Designing a nanobody against TsaE

How can a nanobody cover nonpolar patches scattered among charged side chains while also satisfying the backbone of a beta strand? That is the problem posed by this site on TsaE, a tRNA threonylcarbamoyladenosine biosynthesis protein from Fibrobacterota. All structures and outcomes here are computed predictions, with no affinity measurements behind them.

Target sequence: MVTITHSVEETRELGARFASEVKPGDVYALEGDLGAGKTEFVRGFSEALGADAPVKSPSFSIINIYSTSKFPVYHFDFYRLNDPSELSEIGFYEYLSSDGVCLIEWGTMFPDVLPENTRVIRFEDEGGDKRRIEYPQ

Starting nanobody: QVQLQESGGGLVQAGGSLRLSCAASGSDVSDDTLGWYRQAPGKEREFVAAIASSGVTAYADSVKGRFTISRDNAKNTVYLQMNSLKPEDTAVYYCAVVRADYILKVYWGQGTQVTVSS

Predicted structure:
């Protein structure tokens, strides 16, 4: 499926729609360049579930955890990750096997750490506020 | 399908250099993340280097500063320049294409042997 969004608000609305459709334990890789809308998608997703904290990119901390009314959201960003062996130190594999939902920005940089057949949401900047978002149905 | 053909492995003295190549065929890989992994005897396969379609790179700590990953999209090829080689670098090196359309799928090469003698 492909959706074209024309504003930050539309990208957040797409994230909110996903929040109603995902199942506990789901793992998604969010692919796209910096500024392509990944974090805004996560914001819409998490806010729709009633997240307990403001959503922001976890590029320095590698992970932010949002408590919600339905399941926790584990928001990862691998952008600044140098060595995937660091992931075991933060408990990454325990979160993957949990009943929360994992949203992983830049997740395909280290495919060996992801479950086989991990679903992908691809974000492309098409200029201005326009984004092209490709996702499985 | 993507088919991968690795080359450039061999025997080299410690301190030497090798350049690995991996040519992809069957489809264009310009939008894919490309990577190199290695597996030494009796060990699990480990990450070496990756390069995103944007050009962003990542390296394992054990090779950082000595190895350089690069890509030539016109030739559908990924490279690994390996300098200052150590006996610990001895392994079978695999290239990988990470296709991230809707479902993550990884295509692996057959591997090329790198042997670093002391």
């Amino acid at each position: 499926m492909v959706t074209i969004t024309h504003s930050v608000e539309e990208t957040r609305e797409l994230g909110a729609r996903f929040a109603s459709e995902v199942k506990p334990g789901d793992v998604y890789a969010l692919e796209g360049d910096l500024g392509a809308g990944k974090t805004e998608f996560v914001r819409g997703f998490s806010e729709a579930l009633g997240a307990d904290a403001p959503v922001k990119s976890p590029s320095f901390s590698i992970i932010n955890i949002y408590s919600t009314s339905k399941f926790p959201v584990y928001h990862f960003d691998f952008y600044r990750l140098n060595d995937p062996s660091e992931l075991s130190e933060i408990g990454f594999y325990e979160y993957l096997s949990s009943d929360g939902v994992c949203l992983i920005e830049w997740g395909t940089m280290f495919p060996d750490v992801l479950p086989e057949n991990t679903r992908v949401i691809r974000f492309e900047d098409e200029g201005g506020d326009k984004r092209r978002i490709e996702y499985p149905q | 399908q993507v088919q991968l053909q690795e080359s450039g492995g061999g025997l080299v003295q410690a301190g030497g250099s090798l350049r690995l190549s991996c040519a992809a065929s069957g489809s264009d890989v310009s939008d894919d993340t490309l990577g190199w992994y290695r597996q030494a005897p009796g060990k699990e396969r480990e990450f070496v280097a990756a390069i995103a379609s944007s050009g962003v790179t990542a390296y394992a700590d054990s090779v950082k500063g000595r190895f350089t990953i690069s890509r030539d999209n016109a030739k559908n090829t990924v490279y690994l320049q390996m300098n200052s080689l150590k006996p610990e670098d001895t392994a079978v090196y695999y290239c990988a294409v990470v296709r991230a359309d809707y479902i993550l799928k990884v295509y692996w090469g057959q591997g090329t042997q790198v042997t670093v003698s002391s």

Numbering runs sequentially along each chain and follows no antibody scheme. At the start, the binder's CDR3 loop makes backbone hydrogen bonds with target Thr118, Val120 and Arg122. Its CDR2 meets target Tyr79, Trp106 and Phe110, and its framework reaches target Pro84 and Asp112. Each mutant carries swaps in the binder and is made from, and compared with, the working design, meaning the best design so far.

What happens with S54D+V98T, in CDR2 and CDR3? The mutant scores about level with the starting design, which stays in place. Binder Ser54 only grazes target Asp33 and Trp106, whereas Asp54 brings a negative charge close to that of Asp33, and binder Val56 loses its packing on target Tyr79 and Trp106. Threonine, similar in shape to valine, keeps the contacts with target Thr108 and Pro111.

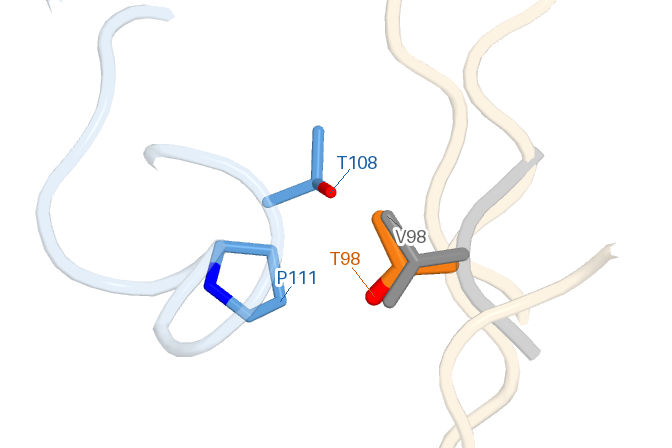
V98T is shown beside target Thr108 and Pro111, with the old side chain gray, the new one orange and target residues blue. Throughout, dashed lines are the polar contacts of just the one model drawn; the text goes by what most predictions agree on, which may be fewer bonds.

How does the CDR3 pair V98T+L104M fare? It scores above the start and becomes the working design. Binder Met104 retains leucine's packing against target Thr108, Leu114 and Thr118 and its backbone hydrogen bond with Thr118, and it also reaches target Pro111. Binder Thr98 here rests on that proline alone. Flexible methionine may fill this largely nonpolar patch more fully, though neither swap is tested by itself.

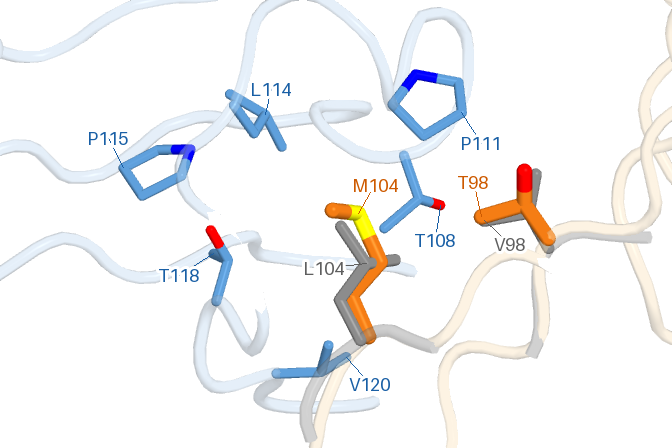
L104M and V98T appear with target Thr108, Pro111, Leu114 and Thr118.

What does T98P+M104R do at the same positions? The mutant scores far below the working design, and no reliable binding pose emerges. Proline removes a backbone hydrogen-bond donor where binder Thr98 meets target Pro111, while arginine brings a charge to the patch around target Leu114. Either could plausibly disrupt the fit.

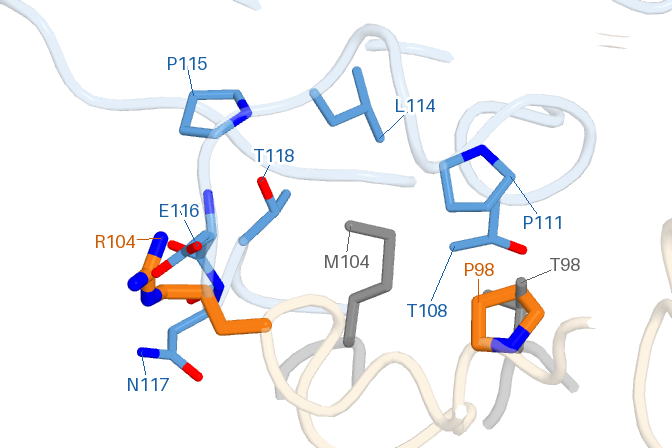
M104R and T98P are laid onto the earlier design's pose, near target Thr108, Pro111, Leu114 and Thr118.

Where does I103M, in CDR3, leave the design? It scores below the working design. Binder Ile103 lies against target Asn117 and Arg119, but methionine keeps only the contact with Asn117. The stiffer, branched isoleucine may be better shaped to rest against the arginine.

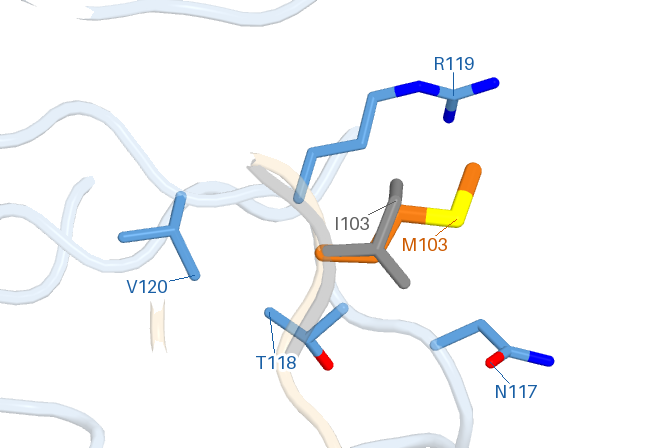
I103M is shown along target Asn117, Thr118, Arg119 and Val120.

What follows from D101N+M104S, both in CDR3? This pair scores far below the working design and cannot be placed on the target with confidence. Binder Asp101, which only brushes target Val120 and Arg122, loses its charge. Serine is probably too short and polar to replace methionine against target Pro111 and Leu114, but the two effects cannot be separated.

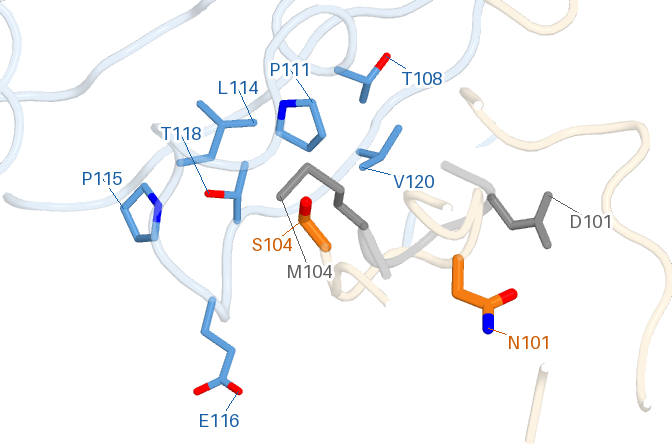
M104S and D101N appear with target Thr108, Pro111, Leu114, Thr118 and Val120.

What is the effect of A100G, which removes a methyl group from CDR3? The mutant scores above the working design and replaces it. Binder Ala100 packs against target Thr108 and Val120, and glycine gives up that packing while keeping the backbone hydrogen bond to target Arg122. The contacts do not explain the gain. Perhaps glycine's wider range of backbone angles lets the loop settle with less strain.

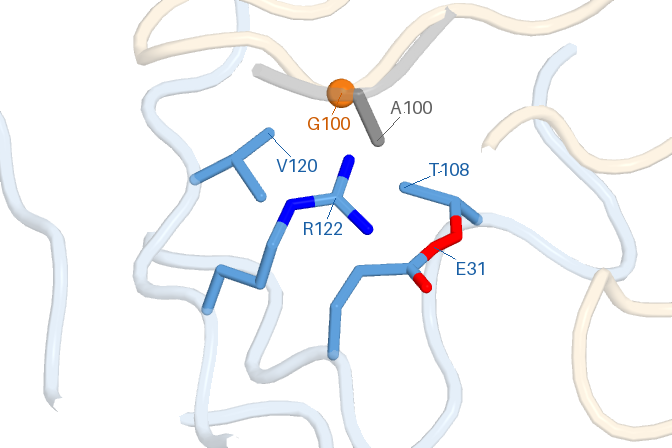
A100G is shown among target Glu31, Thr108, Val120 and Arg122.

How does A58V+V106A, in CDR2 and CDR3, compare? It scores far below the working design, leaving the pose uncertain. Binder Ala58 sits against target Phe110, and binder Val106 against target Pro111. Enlarging the first may cause crowding and shrinking the second may leave a gap, although either alone could be responsible.

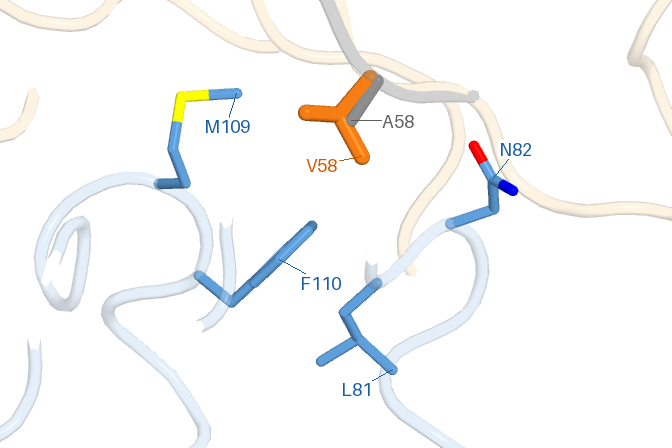
A58V is laid onto the earlier design's pose beside target Leu81, Asn82, Met109 and Phe110.

What comes of D101F, in CDR3? The result scores far below the working design. Binder Asp101 lies near the like-charged target Glu134, and phenylalanine removes that pairing and packs against target Arg122. Elsewhere, binder Arg45 gains a salt bridge with target Asp112, and binder Asp61 gains packing on target Asp83. These apparently helpful changes do not account for the drop, so added contacts are no guarantee of a better design.

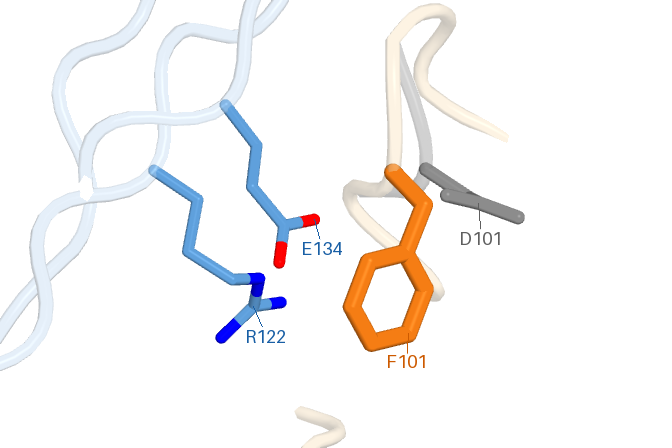
D101F appears next to target Arg122 and Glu134.

What about A52P+Y102E, in CDR2 and CDR3? This mutant scores far below the working design and has no dependable pose. Binder Tyr102 pairs its backbone with target Val120 and lies against target Glu134, Tyr135 and Pro136. Glutamate would trade that broad ring for a negative charge near an acidic neighbor. Binder Ala52 hardly meets target Trp106 and Met109, but proline there could distort CDR2.

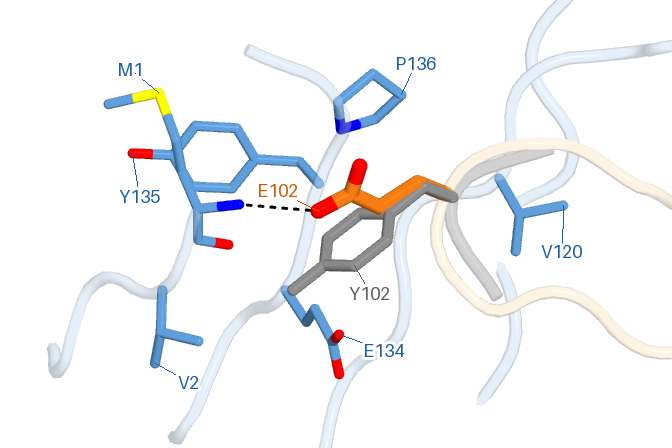
Y102E is shown with target Val120, Glu134, Tyr135 and Pro136.

How does CDR3 respond to G100H? The mutant scores far below the working design, with no confidently modelled complex. Binder Gly100 holds target Arg122 through its backbone alone. Since glycine also scores above alanine, a reasonable inference is that this part of the loop lacks the room or the backbone geometry for a histidine ring.

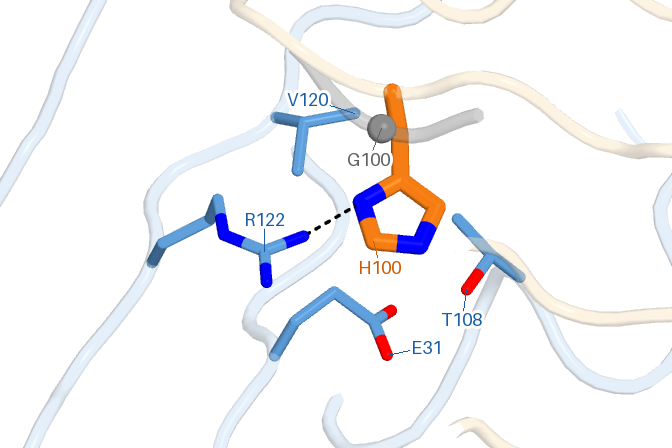
G100H appears among target Glu31, Thr108, Val120 and Arg122.

What does G100N+I103L do in the same loop? It scores far below the working design, and its placement is unresolved. Asparagine adds bulk where the binder's backbone meets target Arg122, and leucine moves the branch point of the side chain facing target Asn117 and Arg119. Earlier single swaps show that both positions are sensitive, so both may contribute.

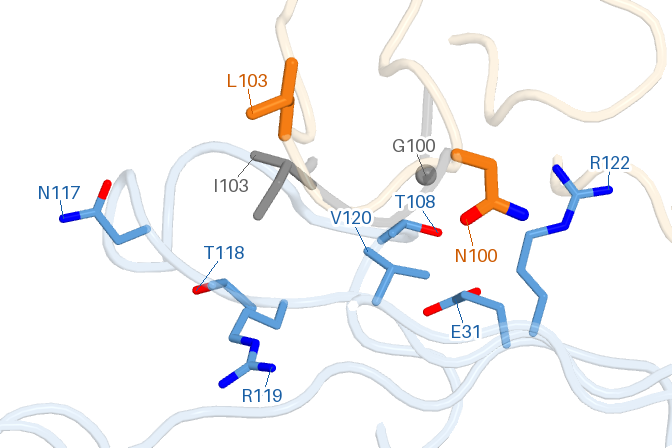
G100N and I103L are shown along target Asn117, Arg119, Val120 and Arg122.

How does I103W fare? Tryptophan at this CDR3 position scores far below the working design's isoleucine. The packing on target Asn117 and Arg119 gives way to a pose too uncertain to interpret. Together with the methionine result, this suggests that compact shape matters more here than extra nonpolar surface.

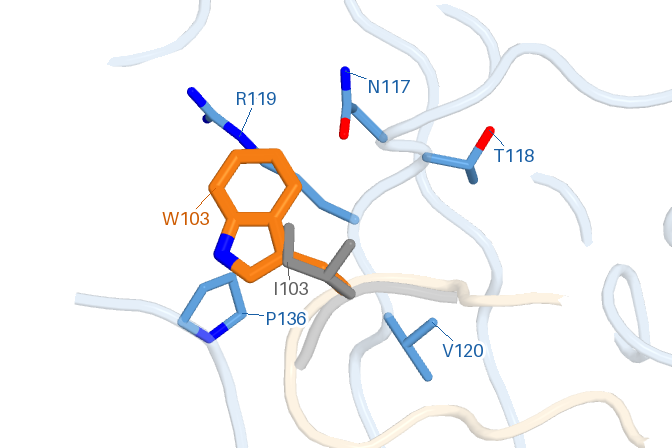
I103W appears with target Asn117, Arg119, Val120 and Pro136.

What happens with T98R, near the base of CDR3? The mutant scores far below the working design and yields no trustworthy pose. In the working design, binder Thr98 fits against target Thr108 and Pro111. Valine and threonine are both accommodated there, so the long, charged arginine probably does not fit the space.

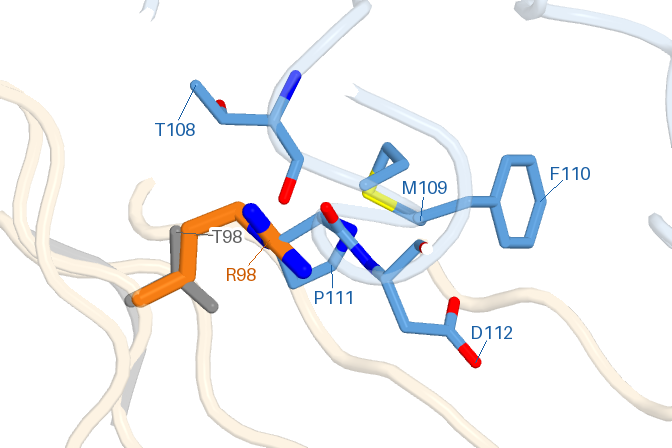
T98R is laid onto the earlier design's pose near target Thr108, Met109, Pro111 and Asp112.

Where does G55L+M104I, in CDR2 and CDR3, land? It scores far below the working design, without a settled position on the target. Binder Gly55 has no consistent target contact, but leucine could restrict the loop's shape. Isoleucine branches closer to the backbone than leucine or methionine and may fit poorly among target Thr108, Pro111, Leu114 and Thr118. The blame cannot be assigned to either swap.

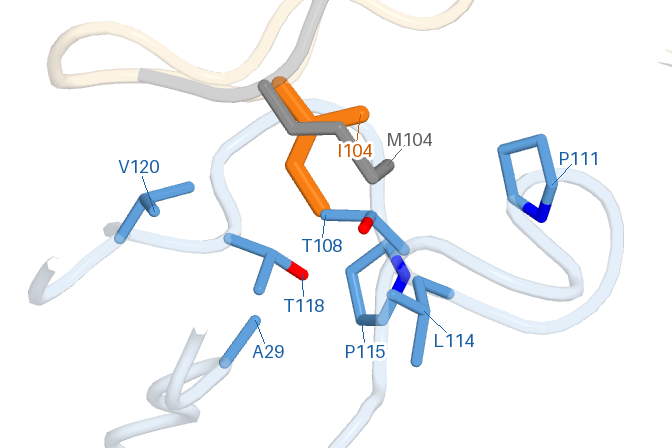
M104I is shown among target Thr108, Pro111, Leu114 and Thr118.

What is the effect of D31S+Y59N, in CDR1 and CDR2? The pair scores above the working design, and both swaps are carried forward. Before and after, binder position 31 only skims target Arg122, and binder position 59 only skims target Asn82 and Asp83. The contacts therefore offer no clear explanation, and neither swap can be credited alone.

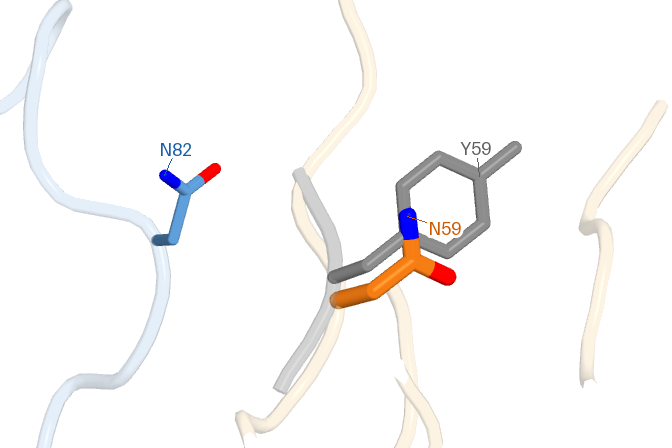
Y59N appears beside target Asn82.

How does A58S+G100S, in CDR2 and CDR3, turn out? It scores far below the working design. Binder Ala58 here touches target Asn82 and Phe110, whereas Ser58 keeps Phe110 and makes a hydrogen bond to the backbone of target Leu81. Binder Ser100 retains the backbone bond to target Arg122 and adds packing on target Val120. The new contacts do not explain the loss, which is consistent with a preference for glycine at 100 but may also involve position 58.

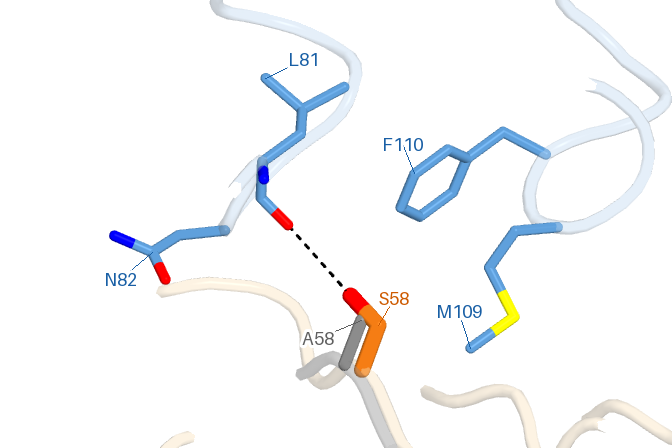
A58S is shown with target Leu81, Asn82, Met109 and Phe110.

What follows from the CDR3 pair D101I+K105L? The mutant scores far below the working design. Binder Asp101 now forms a salt bridge with target Arg122, which isoleucine scarcely reaches, and binder position 105 has no lasting target contact either way. Binder Gly100 also loses its bond to that arginine, and binder Tyr102 its packing on target Glu134. New hydrogen bonds from binder Ser31 to target Arg122 and from binder Thr33 to target Thr108 apparently do not compensate. A disturbed CDR3 is a plausible cause, though the swaps are not separated.

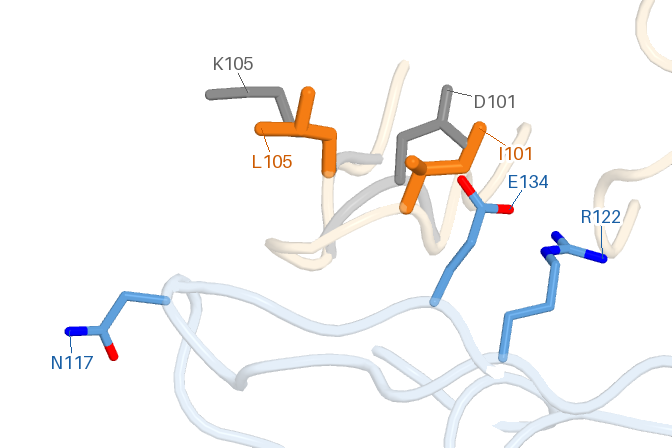
D101I and K105L appear with target Asn117, Arg122 and Glu134.

What does V56H do in CDR2? It scores above the working design and takes its place. Binder Val56 packs against target Tyr79 and Trp106. Histidine keeps both, extends to target Met109 and makes a hydrogen bond to the backbone of target Tyr79. Its flat, polar ring seems suited to an aromatic patch with an accessible backbone group.

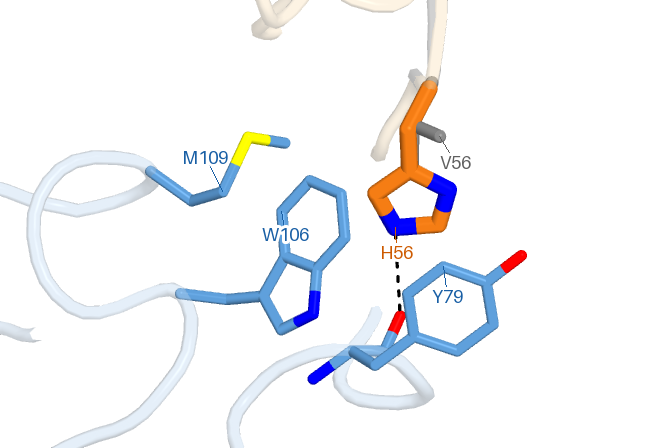
V56H is shown against target Tyr79, Trp106 and Met109.

This mutant is the best design overall, carrying D31S+V56H+Y59N+V98T+A100G+L104M. It scores far above the start, and its interface is predicted with confidence.

Final nanobody: QVQLQESGGGLVQAGGSLRLSCAASGSDVSSDTLGWYRQAPGKEREFVAAIASSGHTANADSVKGRFTISRDNAKNTVYLQMNSLKPEDTAVYYCAVTRGDYIMKVYWGQGTQVTVSS

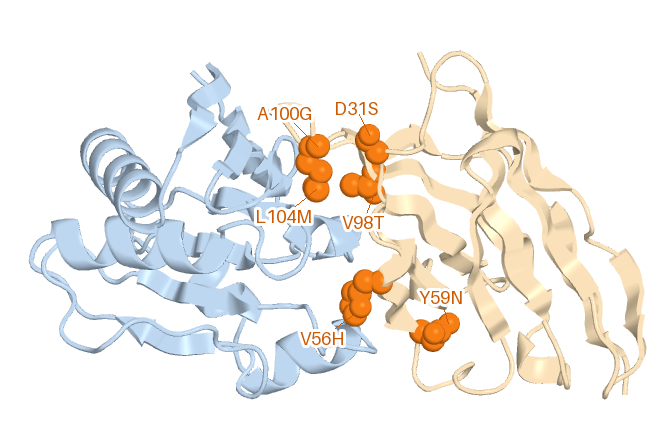
The whole final complex shows the target in pale blue and the binder in pale orange, with side chains that differ from the start as orange spheres.

The predictions favor a binder whose CDR3 backbone bonds to target Thr118, Val120 and Arg122, supported by closely fitted side chains. On the binder, that means a small branched residue at 98, glycine at 100, aspartate at 101 near target Arg122, and isoleucine at 103. Methionine at binder position 104, adopted together with Thr98, suits the patch around target Pro111 and Leu114. Binder Tyr102, Val106 and Ala58 supply further packing and appear worth keeping, although each is changed only alongside another swap.

Outside CDR3, the predictions favor binder His56 against target Tyr79, Trp106 and Met109, along with the binder pair Ser31 and Asn59 at the rim. Binder Thr33 on target Met109, binder Phe47 on target Pro84 and Phe110, and binder Tyr37 and Arg45 at target Asp112 complete the main modelled contacts but remain untested. The clearest things to avoid are bulky side chains at binder positions 98, 100 and 103 and a nonpolar replacement for Asp101. With less certainty, the predictions also disfavor arginine, serine or isoleucine at binder position 104.